Designing a minibinder for a bacterial replication protein

A phenylalanine near the start of the target, a bacterial replication protein, touches both helices of the starting 64-residue minibinder. Around it lies a largely hydrophobic site with a few charged groups.

Target: MNALLMAMCFYYDPLSNKVLRSLREIALECGLATKSLSGEVSITRAIRALESLEKDFEFVACSSDCYSTAEIFFTPKLFEFLGVFPLSLSEARLKCLAAKNSGRESAADII

Starting binder: PLPGESPEERRKRKMLEMLEALRPKMAEQLQFAIAKAAGGVSPAQERRQRKKYRKWLREAMKLQ

Predicted structure:
């Protein structure tokens, strides 16, 4: 669970509010995947950890109960736990939009 | 252990304690991801933060 949340923070996208990696990819990175003799990969430990983060701690919201393919969203409770306030996040998103607009203006000015 | 605490309640409490130990590092990773999306991160800064991420991920793996 600890490694899973660390990886999800690293791959988080503020514009979509989603983790931009699949649970399978993160599970392999976190050492929560087991390989069979045939090379099949089991992520049962990662699924259990993600379910706990959603149901027990309410740090994430998943788009479905099929956790292996679900989209993973961050919740206000996670942001509060980590000390990232909603206003700071809204300001960051506005800066992303302003940077895109400024970049267009700068390109036009150059040309 | 706490009086009257079920094994499941103890597991969740211990998990939260481990999450709290990693909280500053997870917060830094989250702030970095936000800054990167806003275009405020150089390739050198990204390489340095990826090294921190790998180090902290290994630390988190020891706690699970």

All structures and outcomes here are computed rather than measured, so real binding may differ. Mutations are always in the binder, and each variant is built on and compared with the incumbent, the best design so far.

What follows from L16W, R23L and A33W, where L16 touches target F57, R23 target F81 and L82, and A33 target Y12?

Prediction: A weaker binder is expected. W33 hydrogen-bonds to the backbone of target C9 and F10, but W16 shifts to target F81 and L23 loses target L82. The losses may outweigh the new bonds.

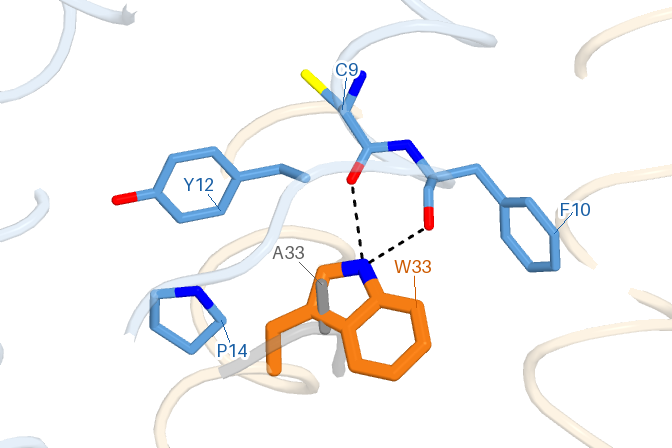
A33W near target C9, F10, Y12 and P14, with the old side chain gray, the new one orange and target residues blue. Throughout, dashed lines are the polar contacts of just the one model drawn; the text follows the consensus of the predictions, so the two can differ.

M26 rests on target L5, M6 and L82, and M61 on target C30. What do M26L and M61K do?

Prediction: Predicted binding is essentially unchanged, and the incumbent stays. Leucine keeps the same hydrophobic partners, while K61 adds a hydrogen bond to the backbone of target E29 without evident benefit.

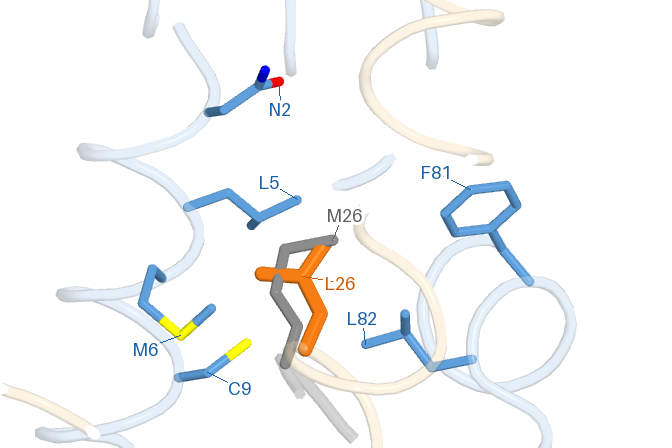
M26L beside target L5, M6 and L82.

What if M26F comes instead, with Q29T changing a glutamine that lies against target C9 and F10?

Prediction: Predicted affinity increases, and both mutations are kept. The old partners remain, while F26 adds target N2 and T29 adds target M6. The ring and the shorter neighbor may fit this surface better together.

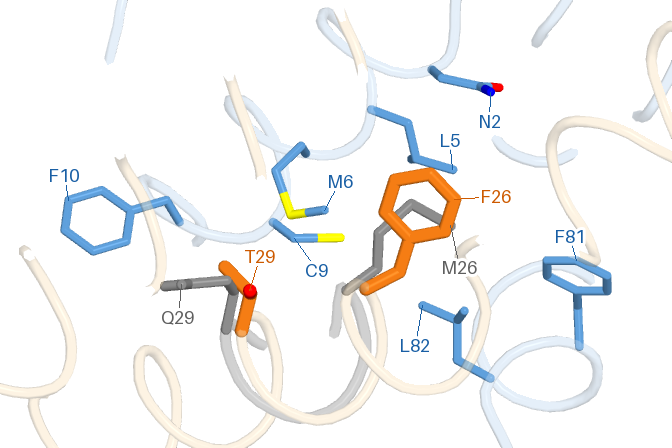
M26F and Q29T with target N2, M6, C9 and F10.

M15 touches target M1 and F57, while loop residue G40 has no lasting partner. How do M15Q and G40E fare?

Prediction: This variant is expected to be a stronger binder and becomes the incumbent. Q15 retains only target F57, but E40 forms a salt bridge with target K95, a plausible source of the gain.

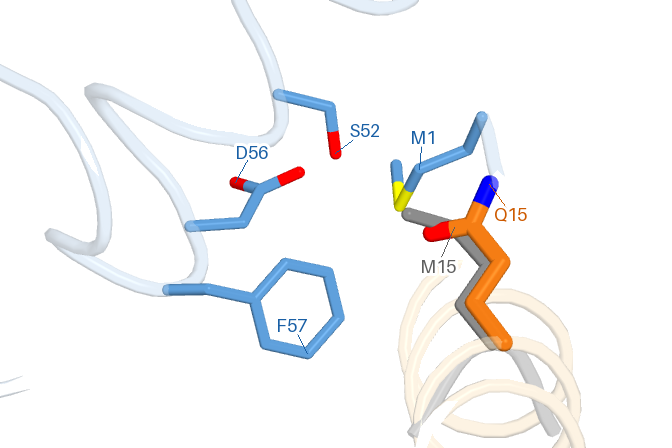
M15Q near target M1 and F57.

Consider R23V, Q31T and Q64W. R23 meets target F81, Q31 grazes target V84, and Q64 touches target L32 and hydrogen-bonds to the backbone of target C30. What happens?

Prediction: Predicted affinity decreases sharply. V23 contacts target F81 and L82, but neither T31 nor W64 holds onto the target. Losing the terminal hydrogen bond may contribute.

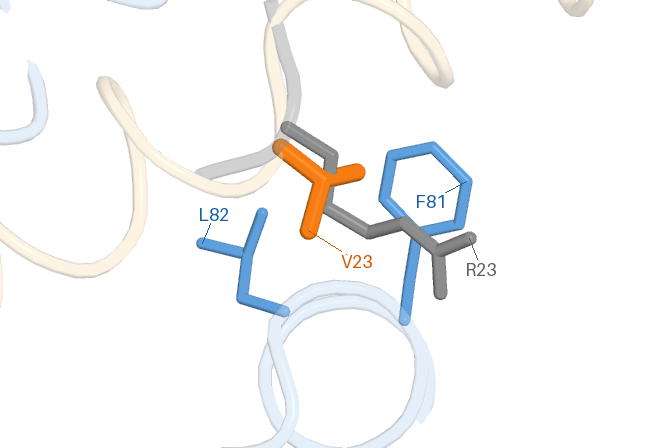
R23V beside target F81 and L82.

Y53 lies against target M6, A7 and F10 and hydrogen-bonds to target E29. K25 brushes target M6, and A60 meets target N2 and A3. What comes of K25D, Y53E and A60S?

Prediction: A much weaker binder is expected. E53 keeps only target F10, and S60 scarcely reaches target A3. Glutamate gives up the ring's packing and probably repels target E29.

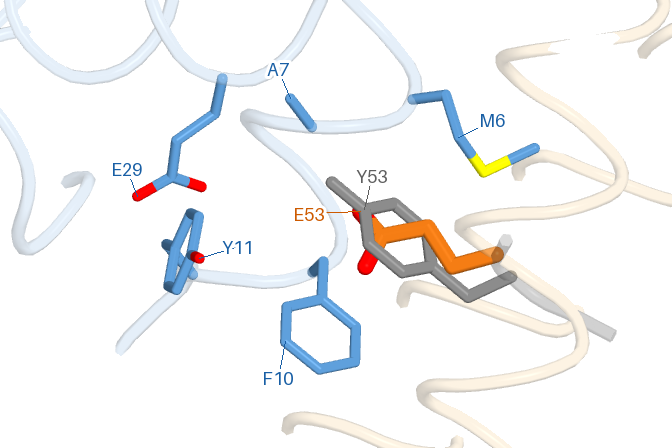
Y53E with target M6, A7, F10 and E29.

What about Y53L at that same tyrosine, with Q31K and A33S, where Q31 skims target V84 and A33 skims target C9, F10 and Y12?

Prediction: Predicted binding is greatly reduced. L53 holds target M6 and F10 but loses target A7 and E29, although S33 gains a hydrogen bond to the backbone of target C9. Hydrophobicity alone may not replace tyrosine's reach and hydroxyl.

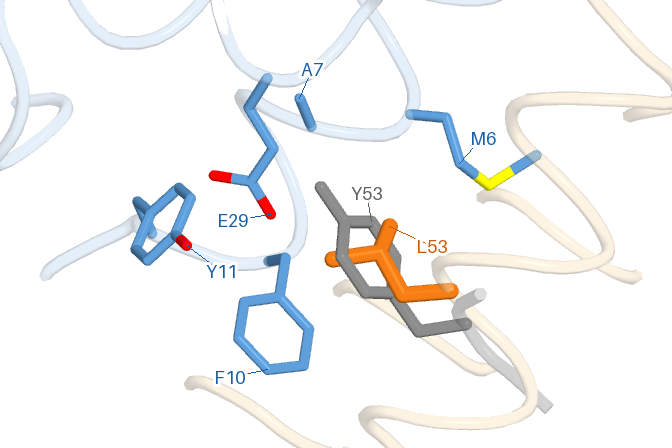
Y53L with target M6, A7, F10 and E29.

L19 sits among target M1, F57 and F81, E20 touches target F81, and R50 touches target F10. How do L19R, E20V and R50K compare?

Prediction: There is a large decrease in predicted affinity. K50 keeps its partner, but R19 retains only target F81, V20 loses contact, and binder K12 loses its salt bridge to target D56. A charge at position 19 probably suits this oily patch poorly.

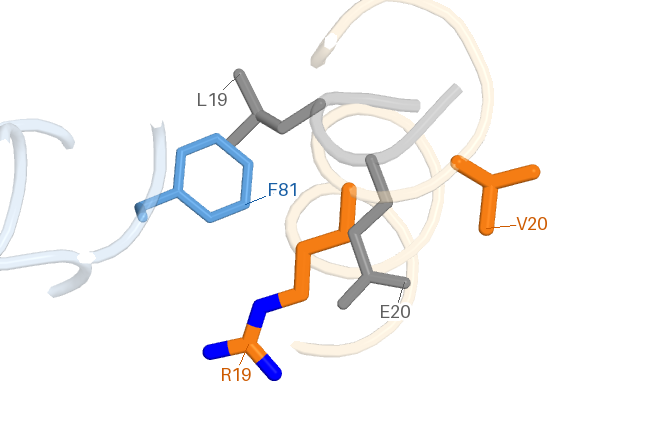
L19R and E20V near target F81, with the old binder laid onto the new pose.

What do T29L and I34F bring, given that T29 contacts target M6, C9 and F10, and I34 contacts target Y12 and P14?

Prediction: Expected binding stays about level, so neither is kept. F34 reaches further, to target F79, L89 and A92, while L29 loses target F10. Gains and losses may cancel.

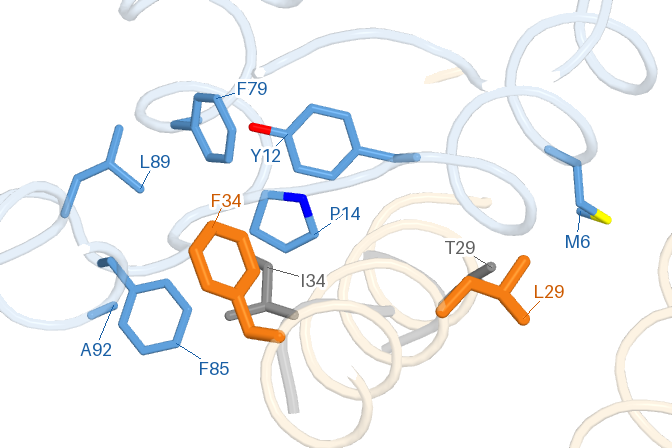
I34F and T29L with target M6, Y12, F79, L89 and A92.

K25 grazes target M6, F26 covers target N2, L5, M6 and L82, and A60 meets target N2 and A3. What follows from K25M, F26M and A60Y?

Prediction: Predicted binding is reduced. M25 settles on target M6 and Y60 hydrogen-bonds to target N2, but M26 loses target N2 and binder Q64 loses its bond to target C30. Either loss could matter.

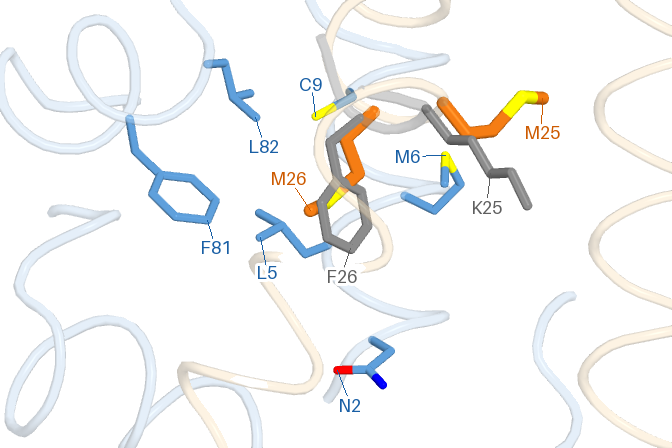
F26M and K25M near target N2, L5, M6 and L82.

M18 only brushes target N2, as A33 does target C9, F10 and Y12. What is the effect of M18L and A33I?

Prediction: Predicted affinity hardly moves, leaving the incumbent in place. The L18 backbone hydrogen-bonds to target N2, and I33 lies on target F10, Y12 and P14. Binder T29, L30 and F32 shed contacts, perhaps offsetting this.

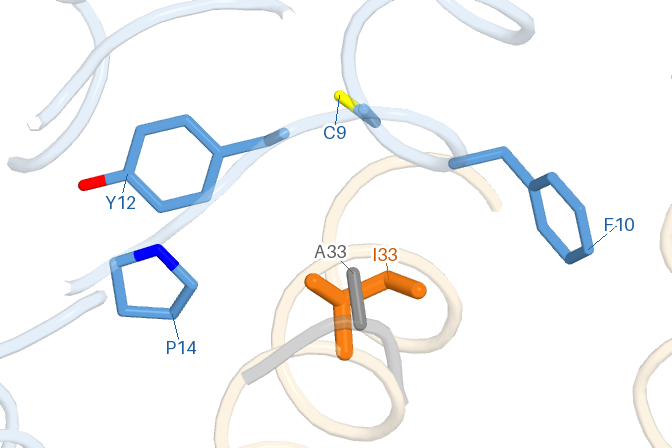
A33I beside target F10, Y12 and P14.

K12 pairs with target D56, L19 meets target M1, F57 and F81, and L30 meets target C9, Y12, F74 and F79. How do K12Y, L19F and L30F fare?

Prediction: Predicted binding is improved, and all three carry forward. Binder Y12 gives up the salt bridge for contact with target F57. F19 adds target N2, L5, L53 and F59, while F30 adds target L82 and V84. The rings probably fill hydrophobic space that leucine leaves open.

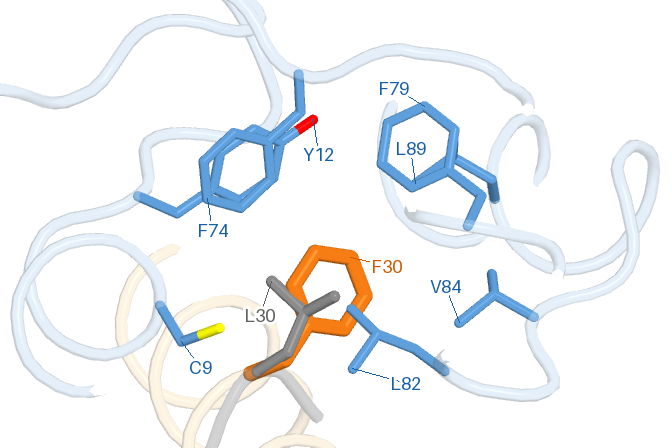
L30F among target C9, Y12, F74, F79, L82 and V84.

F26 now rests on target L5, M6 and F81, and K25 still skims target M6. What happens with K25W and F26P?

Prediction: The variant is expected to bind about as well and is not adopted. W25 covers target M6, while P26 touches only target L82. Proline also tends to disturb helices, and the contacts do not readily explain this tolerance.

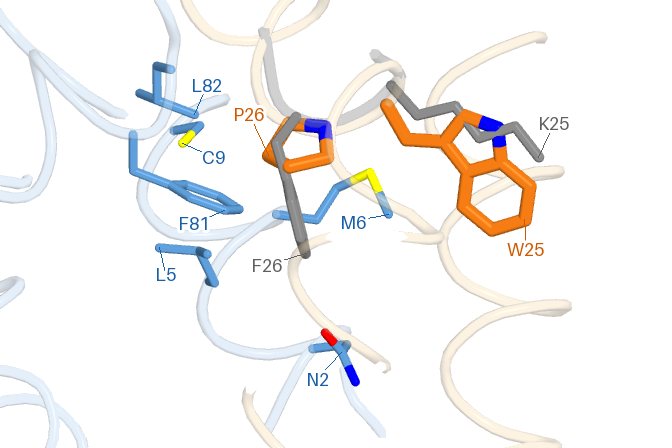
F26P and K25W near target L5, M6, F81 and L82.

What do F19L and A33L do, when F19 nestles among target M1, N2, L5, L53, F57, F59 and F81, and A33 lightly meets target C9, F10 and Y12?

Prediction: Predicted affinity decreases steeply. L33 reaches target Y12 and P14, but L19 loses target N2, L5 and L53. Since the earlier variant with isoleucine at 33 holds level, the missing ring is the likelier cause.

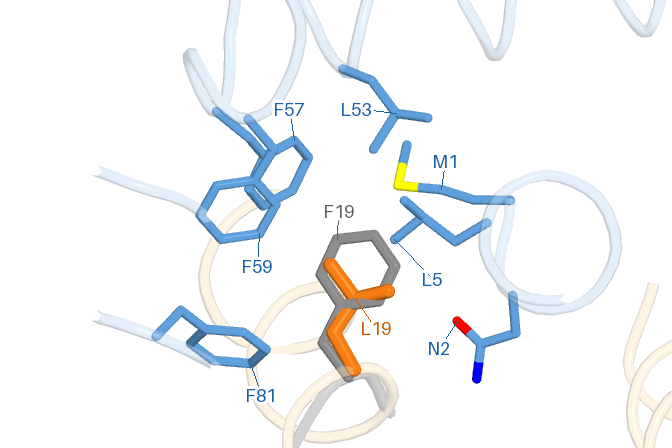
F19L among target N2, L5, L53, F57, F59 and F81.

R50 leans on target F10, and L57 on target A3, M6 and E29. What comes of R50L and L57H?

Prediction: This is expected to be a far weaker binder. L50 keeps target F10, while H57 exchanges target M6 and E29 for target C30. The more polar histidine may fit poorly beside the target's methionine.

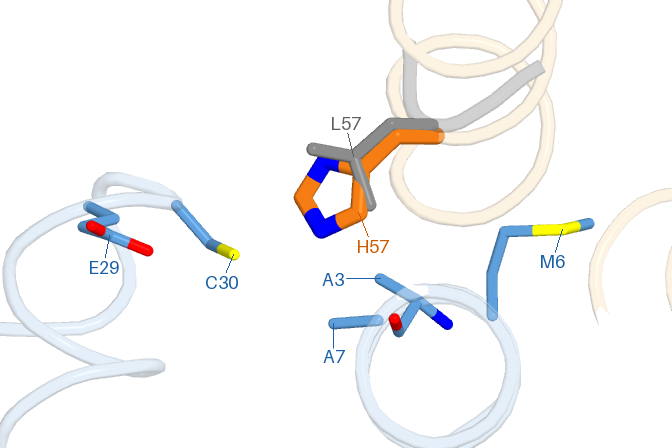
L57H near target A3, M6, E29 and C30.

How do L16Y and A38E compare, with L16 now just grazing target F57 and A38 touching target K95 and C96?

Prediction: Little changes in predicted binding, and the incumbent remains. Y16 engages target F57 and F81. E38 touches target A92 and K95 without a salt bridge, perhaps because binder E40 already supplies one.

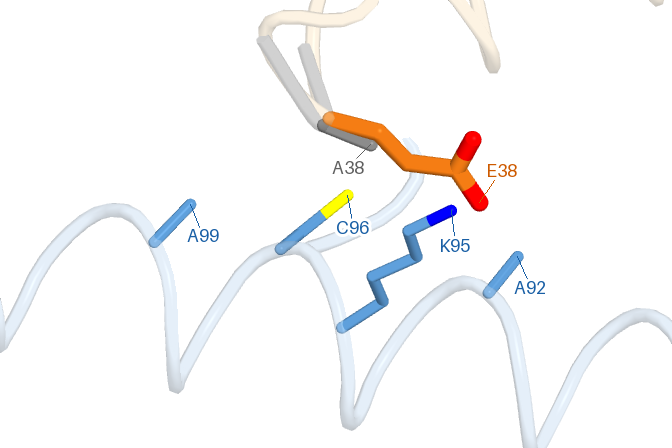
A38E beside target A92, K95 and C96.

F26 contacts target L5, M6 and F81, and A37 contacts target P14. What follows from F26V and A37F?

Prediction: Predicted binding is strongly reduced. V26 trades target F81 for target C9 and L82. F37 gains target C96, while binder A38 loses it and binder I34 loses target Y12. Given the tolerated proline variant, crowding at 37 may matter more than lost bulk at 26.

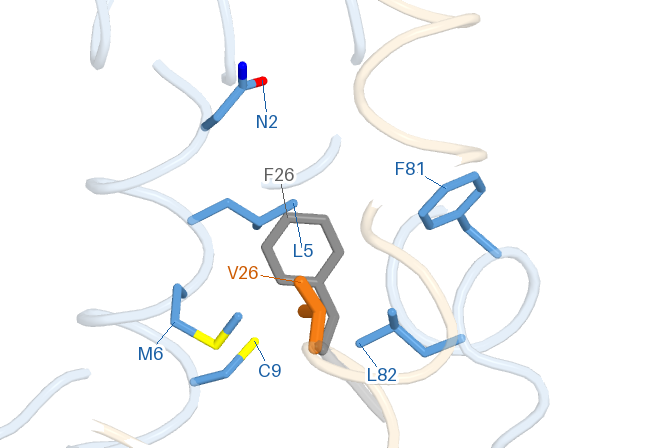
F26V with target L5, M6, C9, F81 and L82.

The best design carries K12Y, M15Q, L19F, M26F, Q29T, L30F and G40E. It is expected to be a much stronger binder than the start, and its interface is modelled with confidence.

Final binder: PLPGESPEERRYRKQLEMFEALRPKFAETFQFAIAKAAGEVSPAQERRQRKKYRKWLREAMKLQ

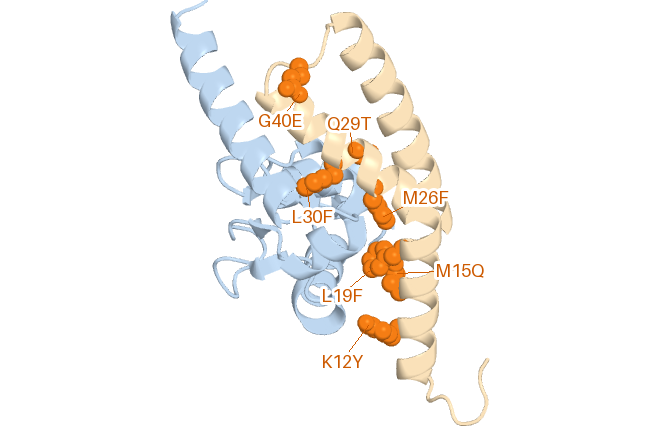
The final complex, with the target pale blue, the binder pale orange and side chains that differ from the start as orange spheres.

The predictions favor phenylalanine at binder position 19, facing target L5, L53, F57, F59 and F81, and at 30, facing target Y12, F74 and F79. On the second helix they favor Y53, which combines packing with a hydrogen bond to target E29, and a hydrophobic L57. An acidic residue at 40 appears to suit target K95. F26 with T29 is favored too, though position 26 shows no simple size rule. Because the mutations come in groups, each individual preference is an inference.

The predictions argue against charge at 19 or 53, leucine in place of either ring, histidine at 57 and possibly bulk at 37. Variants with larger side chains at 16, 33 or 34 gain contacts without gaining predicted affinity.